Biochemist: The target is a thioredoxin family protein from Peribacillus, possibly just one domain of it: MSIHSFSLEQLQQNILDNEIYGIYIYTPICGTCQVASKMLTVVESMLHELKVERIDLNFLPDLANHYKIESVPCFLLFENGTLKERIYAFQSVPDLYTKLNR

The starting design is an antibody Fv: VH: QVHLQQSGAELMKPGASVKISCKATGYTFTSYFIEWVKQRPGHGLEWLGEISPRSGRTHYNEKFKGKATFTTDTSSNTAYMQLSSLTSEDSAVYYCSRDDADRGMAYWGQGTSVTVSS VL: DIVMTQATPSIPVTPGESVSISCRSNKSLTDLLLNNRLYWFLQRPGQSPRLLIFRASNRFSGVPDRFSGSGSGTAFTLRISRVEAADVGIYFCLQQSWGSATFGAGTKLELK

Predicted structure:
């Protein structure tokens, strides 16, 4: 079993340590989150430099307030420590690839 | 480069309305909230509220509900703030700022002066 | 509601001195993830505010390392080592969360 122990401090350090970093935010009750996560897994296999942390929002509820997450699924793309994209629409693998290929 | 370009100074009469624009360039407009801030001469900064360009979702400082109204136009990457029923208390410089998530209000427009004459 | 207090409205300094600026809140700014949602800005005469410090202690890009932030909970300090003429202006603290933001009244730093 997997238990999320990430703190916001750890996430923020990871953002700073990587040239490109993603945070994928979901909840287990979110029906579209499973499909979006599968699309994201495909894109990750094509973008070797992209590291992604998947966060169940229930384990880090303050994360929604900190990043102003309006709904799930949500993907936050960081480049050189700076938020570049806040993605809620997971239309297709090619569309997602184009948005995340940095 | 991230840039927020605000509309020019406004000279207004009491009771009128004014609409201030904030045009964003150099980033994905729908990925960041826009914050609005008021500064009266000799006074500090007051947060007016914020808007999501993605959803149109707004939060207003309770003090300014009914005074300020936020909108966006994603086709032109522009945020707007309308001030209604102007009084001398509304004479101020108004700023837009991009909320940069972890970093807060990291990027600011140049400010728009609104002067309400009696 | 959160009230931000900067008790000192003005601090006269000589270039080369170090100075500390205080900011207090009536409620803890520490979230459940142990982050302090406190920010510091400088507004020079005739300019927009410029972000210096985010989350109490992190310098924003391009901010000289002579600026440092500290504190937690309800009490925060901005320290400026070796003050320069370009540091003149008004320093504001800010608490910010989703749907809420409050500035302190500001502390003016001015040359003697």
């Amino acid at each position: 079993m997997s238990i999320h122990s990430f703190s916001l401090e750890q996430l923020q350090q990871n953002i700073l340590d990587n040239e490109i970093y993603g945070i994928y935010i979901y909840t287990p009750i979110c029906g579209t989150c499973q499909v979006a996560s599968k699309m994201l897994t495909v894109v990750e296999s094509m973008l070797h430099e992209l590291k992604v942390e998947r966060i169940d929002l229930n384990f880090l509820p303050d994360l929604a307030n900190h990043y102003k997450i309006e709904s799930v699924p949500c993907f936050l793309l960081f480049e050189n420590g700076t938020l570049k994209e806040r993605i809620y629409a997971f239309q297709s693998v090619p569309d997602l690839y184009t948005k995340l290929n940095r | 480069q991230v840039h927020l370009q605000q509309s020019g100074a406004e000279l207004m009469k009491p009771g009128a309305s004014v609409k201030i624009s904030c045009k964003a360039t150099g980033y994905t407009f729908t990925s960041y909230f826009i914050e609005w801030v008021k500064q009266r001469p000799g006074h500090g900064l007051e947060w007016l509220g914020e808007i999501s360009p993605r959803s149109g979702r707004t939060h207003y400082n309770e003090k300014f509900k009914g005074k300020a109204t936020f909108t966006t136009d994603t086709s032109s990457n522009t945020a707007y703030m309308q001030l209604s029923s102007l009084t001398s208390e509304d004479s101020a410089v108004y700023y837009c700022s991009r909320d940069d998530a972890d970093r807060g209000m990291a990027y600011w427009g140049q400010g728009t002066s609104v002067t309400v004459s009696s | 509601d959160i009230v931000m207090t900067q008790a000192t409205p003005s601090i006269p300094v000589t270039p080369g001195e170090s100075v500390s600026i205080s900011c207090r809140s009536n409620k803890s700014l520490t979230d459940l993830l142990l982050n302090n949602r406190l920010y510091w800005f400088l507004q020079r005469p005739g300019q927009s505010p410029r972000l210096l410090i985010f989350r109490a202690s992190n310098r924003f890009s391009g901010v000289p390392d002579r600026f440092s932030g500290s504190g937690s909970g309800t009490a925060f300090t901005l320290r400026i080592s070796r003050v320069e003429a370009a540091d003149v202006g008004i320093y504001f603290c800010l608490q910010q969360s989703w749907g809420s933001a409050t500035f302190g009244a500001g502390t003016k730093l001015e040359l003697k």

How does it sit?

Structural biologist: Numbering runs sequentially along each chain, and residues without a VH or VL label are the target's. VH Glu35, VH Glu50 and VH Asp99 form salt bridges with Lys68, while CDR-H2 gathers around Glu70. CDR-H1 runs along the strand from Leu83 to Arg86, and CDR-L1 meets the helices bearing Leu8 and Asp62. These structures and all the binding changes are a computational model's predictions, not observations.

Biochemist: What does the first trial, VL W98F, do?

Structural biologist: It is predicted to destabilize the complex severely. VL Trp98, in CDR-L3, lies against Ala64, Asn65, Lys68, Ile69 and Glu70. With phenylalanine, no reliable pose emerges, so I can only infer that the smaller ring covers too little of that stretch.

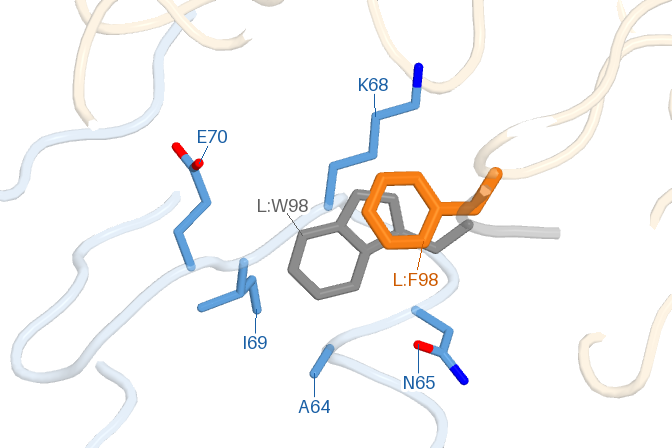
VL W98F beside target Ala64, Asn65 and Lys68 to Glu70, with the old side chain gray, the new one orange and the target's residues blue. These views use one predicted model apiece and draw its polar contacts as dashes; only those that persist from model to model count as bonds in the text.

Biochemist: And VH R98Q, in CDR-H3?

Structural biologist: It is computed to be about neutral. Neither side chain keeps a lasting hold on the target. Elsewhere, CDR-H1 lets go of Glu85 while CDR-H3 gains contacts with Lys68 and Leu83, perhaps an even trade. The starting design remains the baseline.

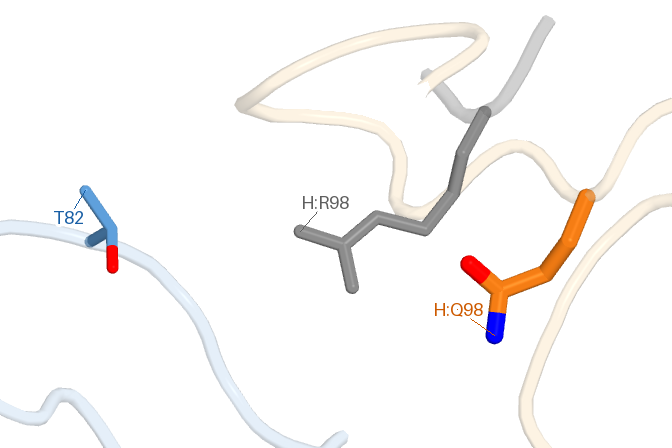
VH R98Q, shown with target Thr82.

Biochemist: How does VH F33W fare?

Structural biologist: This swap is computed to be favorable and becomes the baseline. Both rings at this CDR-H1 position rest on Lys68 and Glu70, so the list of partners doesn't explain the gain. The broader indole may cover more of the aliphatic stems of those charged side chains.

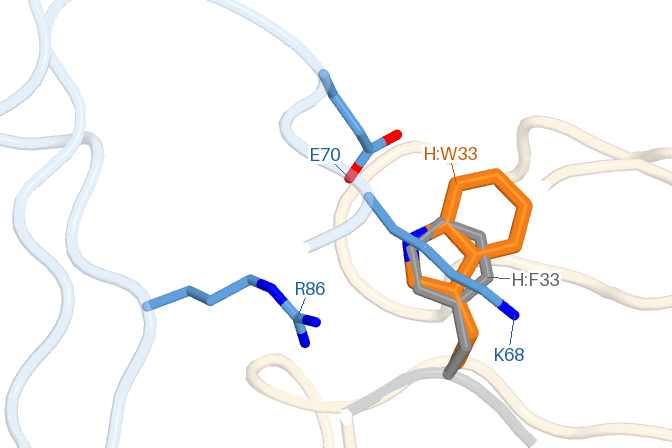
VH F33W with target Lys68, Glu70 and Arg86.

Biochemist: What about VL W98F on this new baseline?

Structural biologist: Again it is computed to be strongly unfavorable. VL Trp98 covers the same stretch, now with a backbone hydrogen bond to Asn65, and phenylalanine once more gives no trustworthy pose. The extra bulk of VH Trp33 apparently cannot compensate.

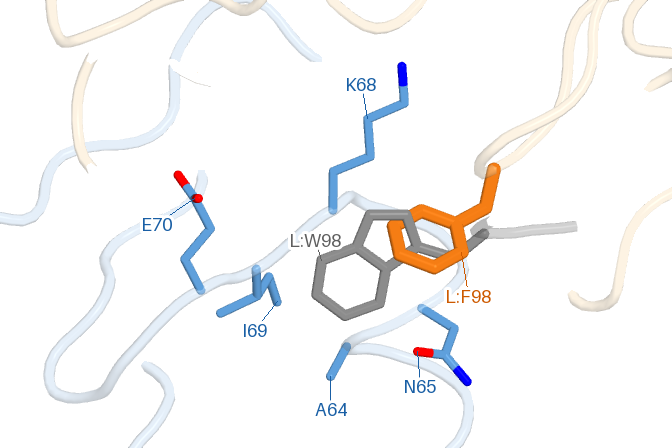
The VL W98F swap against target Ala64, Asn65 and Lys68 to Glu70.

Biochemist: What happens with VH A101N?

Structural biologist: It is predicted to destabilize the complex, so alanine stays. VH Ala101, in CDR-H3, touches Tyr67. Asparagine instead lies on Leu83 and hydrogen-bonds to Arg86 and the Lys84 backbone. VH Asp102 gains contacts with Thr82 and Leu83, while CDR-H1 loses Glu85. The new bonds may not repay the cost of stripping water from an amide and leaving Tyr67.

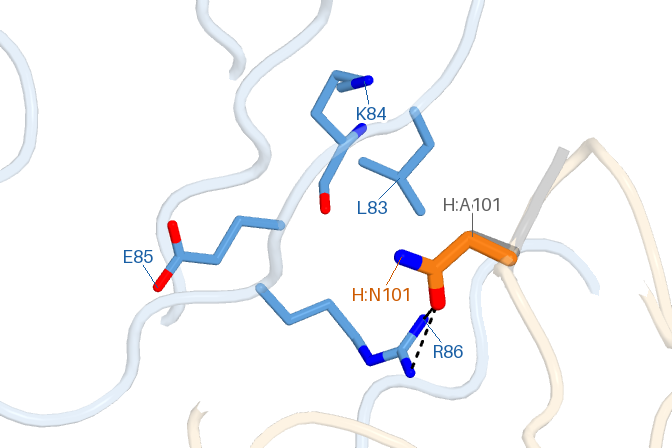
VH A101N near target Leu83 to Arg86, with the old binder laid onto the new pose.

Biochemist: And VL L32I, in CDR-L1?

Structural biologist: That is computed to be unfavorable too. VL Leu32 leans on Asp62 and hydrogen-bonds to it through its own backbone. Isoleucine keeps the packing but loses the bond, and VH Arg103 loses its bond to the Gly81 backbone. Branching so close to the main chain may disturb the loop's shape.

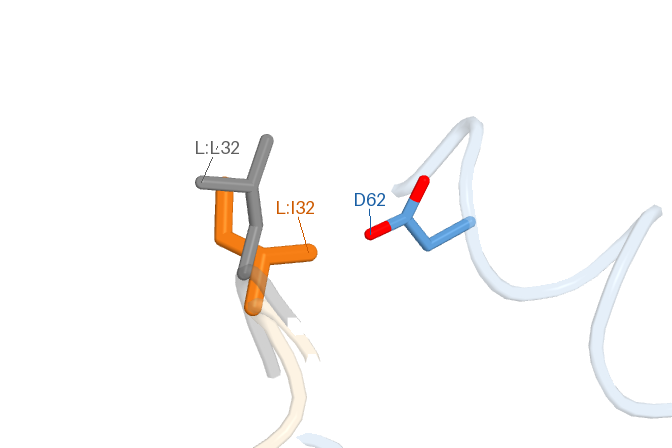
VL L32I next to target Asp62.

Biochemist: Back at VH Ala101, what does A101V do?

Structural biologist: Valine is predicted to stabilize the complex, and it is carried forward. It keeps alanine's contact with Tyr67 and reaches Leu83 as well. The pose shifts: VH Arg54 settles against Glu70, VH Asp102 engages Leu83, and CDR-H1 releases Glu85. The Leu83 and Glu85 changes also came with asparagine, so the likelier advantage is a nonpolar side chain bridging Tyr67 and Leu83.

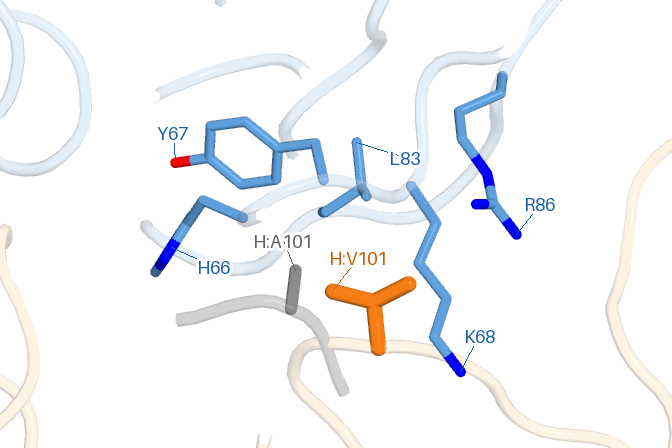
VH A101V among target His66, Tyr67, Lys68, Leu83 and Arg86.

Biochemist: What comes of VH S55Y, in CDR-H2?

Structural biologist: The computed effect is essentially nil, and the baseline keeps serine. VH Ser55 hydrogen-bonds to Glu70, whereas tyrosine lies over Glu70 and Ser71 and bonds to Ser71. Farther off, small gains at Thr82 and Gln12 accompany losses at Leu83 and Thr82. The exchanges seem to cancel.

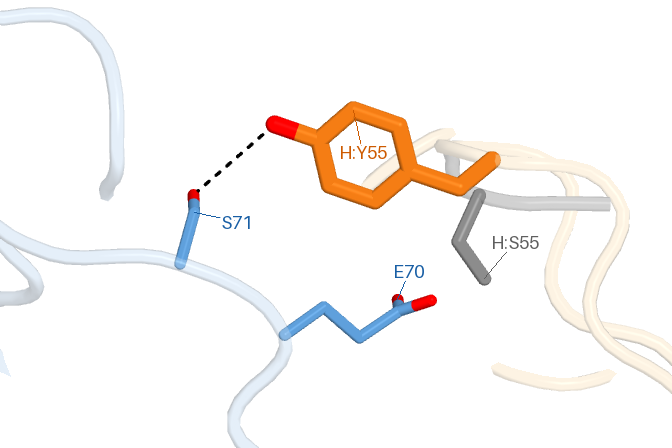
VH S55Y with target Glu70 and Ser71.

Biochemist: How about VL L34F?

Structural biologist: It is computed to be favorable and joins the baseline. VL Leu34, in CDR-L1, only grazes Gln12, but phenylalanine lies along the helix against Leu8, Glu9 and Gln12. VL Leu32 also picks up Leu63, and VH Val101 picks up Lys68. The flat ring probably covers surface that leucine leaves unused.

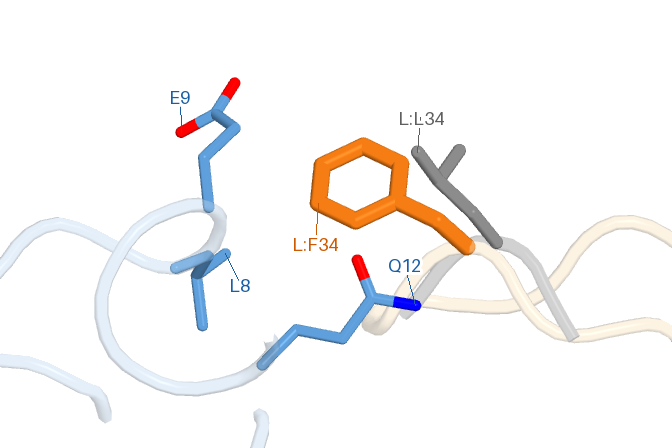
VL L34F alongside target Leu8, Glu9 and Gln12.

Biochemist: And next door, VL L33W?

Structural biologist: A large destabilization of the complex is predicted. In the current baseline, VL Leu33 nestles against Leu8, His66 and Tyr67, with its backbone hydrogen-bonded to Gln12. Tryptophan keeps all that and adds Leu11 and Leu63. However, VL Asp31 loses His66, VL Leu32 loses Asp62, and VH Val101 loses Lys68. I infer that the ring fits only by displacing its neighbors.

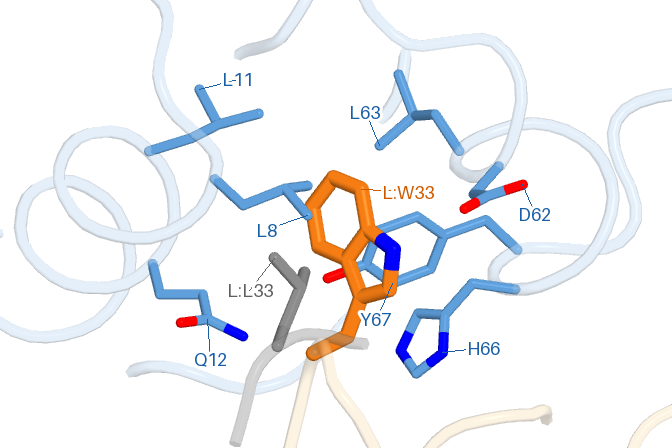
VL L33W amid target Leu8, Leu11, Gln12, Asp62, Leu63, His66 and Tyr67.

Biochemist: What does VH S52H do?

Structural biologist: It is computed to be highly unfavorable. VH Ser52, in CDR-H2, hydrogen-bonds to Glu70, and the histidine variant has no dependable pose to inspect. An imidazole may be too bulky where a small hydroxyl meets that carboxylate.

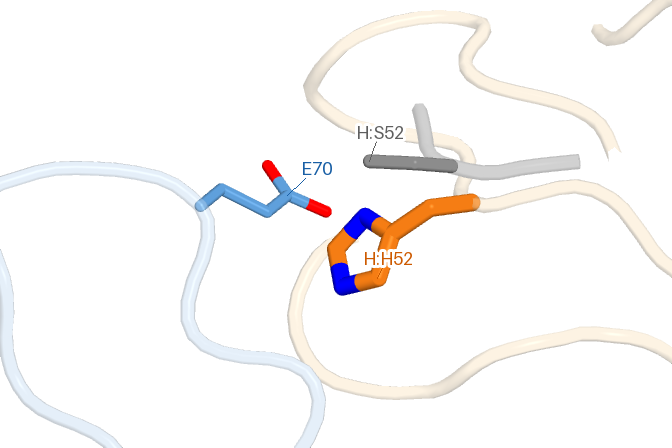
VH S52H beside target Glu70.

Biochemist: What about VL L33Y?

Structural biologist: Tyrosine is predicted to destabilize the complex markedly. It keeps Leu8 and touches Asp62, but gives up leucine's contacts with His66 and Tyr67 and the backbone bond to Gln12. VL Asp31 and VL Leu32 lose packing too. As with tryptophan, a large ring seems a poor match for this niche.

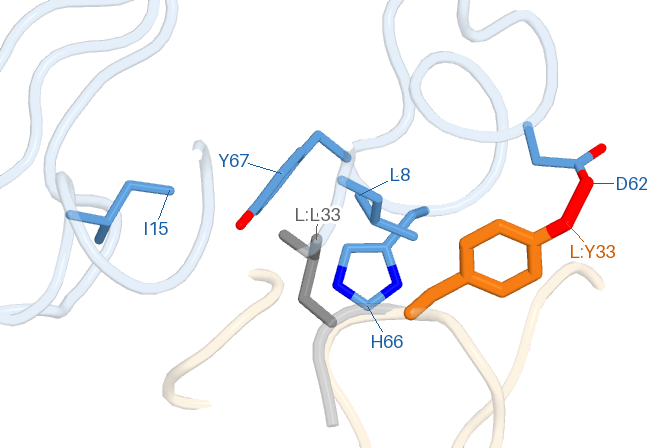
VL L33Y with target Leu8, Ile15, Asp62, His66 and Tyr67.

Biochemist: How does VH D102R turn out?

Structural biologist: This charge reversal in CDR-H3 is computed to be very unfavorable. VH Asp102 sits against Leu83 and hydrogen-bonds to its backbone, while arginine finds no stable partner. The pose moves, and despite new polar contacts from CDR-H1 and CDR-H2, VH Val101 loses Lys68 and Leu83. A short hydrogen-bond acceptor probably suits this backbone better than a long donor.

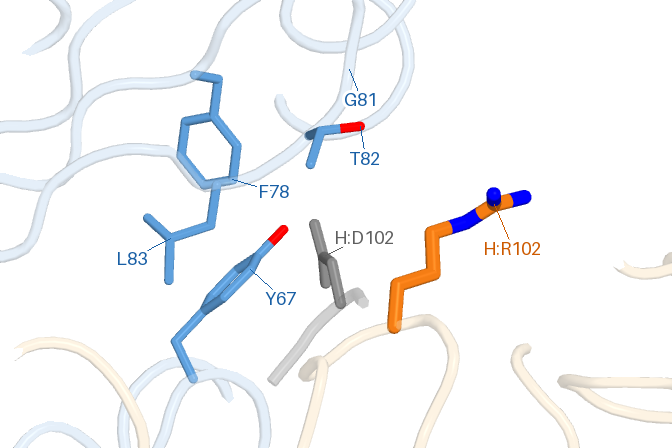
VH D102R near target Tyr67, Phe78 and Gly81 to Leu83.

Biochemist: And VL R55T, in CDR-L2?

Structural biologist: The predicted result is a much less stable complex. VL Arg55 hydrogen-bonds to Thr82 and the Gly81 backbone, whereas threonine, presumably too short, makes no persistent contact. VH packing on Lys68, Glu70 and Leu83 also diminishes, so the arginine may help hold the whole Fv in position.

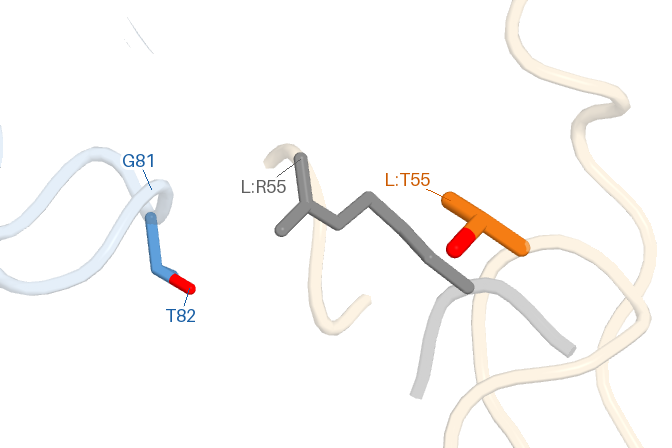
VL R55T with target Gly81 and Thr82.

Biochemist: What happens with VL L33P?

Structural biologist: Proline is computed to be deeply unfavorable. It touches only Asp62, giving up leucine's packing and the backbone bond to Gln12. VL Phe34 takes up His66 and Tyr67, but VL Asp31, VH Val101 and VH Asp102 all lose packing. Proline lacks a backbone NH and constrains the loop. Taken with the aromatic swaps, this suggests that leucine's shape lets it fill the niche without upsetting its neighbors.

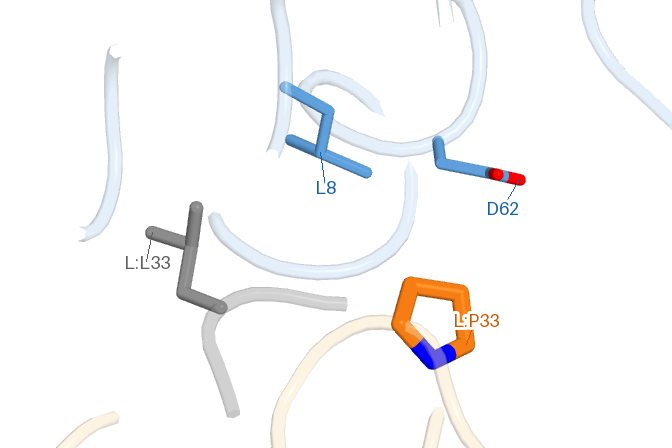
VL L33P near target Leu8 and Asp62, with the old binder laid onto the new pose.

Biochemist: Which design comes out best overall?

Structural biologist: The one carrying VH F33W/A101V and VL L34F. It is predicted to form a far more stable complex than the starting design, with a confidently modelled interface.

Its sequence is: VH: QVHLQQSGAELMKPGASVKISCKATGYTFTSYWIEWVKQRPGHGLEWLGEISPRSGRTHYNEKFKGKATFTTDTSSNTAYMQLSSLTSEDSAVYYCSRDDVDRGMAYWGQGTSVTVSS VL: DIVMTQATPSIPVTPGESVSISCRSNKSLTDLLFNNRLYWFLQRPGQSPRLLIFRASNRFSGVPDRFSGSGSGTAFTLRISRVEAADVGIYFCLQQSWGSATFGAGTKLELK

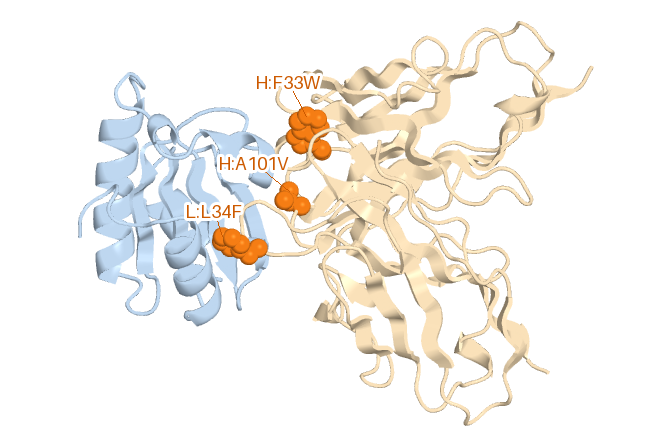
The whole final complex, with the target pale blue, the binder pale orange and the side chains that differ from the start as orange spheres.

Biochemist: So what does this target want from a binder?

Structural biologist: The predictions favor a polar core with well-fitted nonpolar packing around it. Lys68 stays paired with VH Glu35, VH Glu50 and VH Asp99, though no trial tests those. Tryptophans are preferred at VH 33, over Lys68 and Glu70, and at VL 98, over Asn65 and Lys68. Glu70 suits a small hydroxyl at VH 52, while VH 55 tolerates serine or tyrosine.

VH 101 does best with a compact nonpolar side chain between Tyr67 and Leu83. The Gly81 to Leu83 segment favors aspartate at VH 102 and arginine's reach at VL 55. Against the helices, the model prefers leucines at VL 32 and VL 33 and phenylalanine at VL 34.

It disfavors shrinking VL Trp98 or VL Arg55, histidine at VH 52, an amide at VH 101, arginine at VH 102, isoleucine at VL 32, and large rings or proline at VL 33. Added bulk is predicted to help where it covers more target surface without costing its neighbors their grip.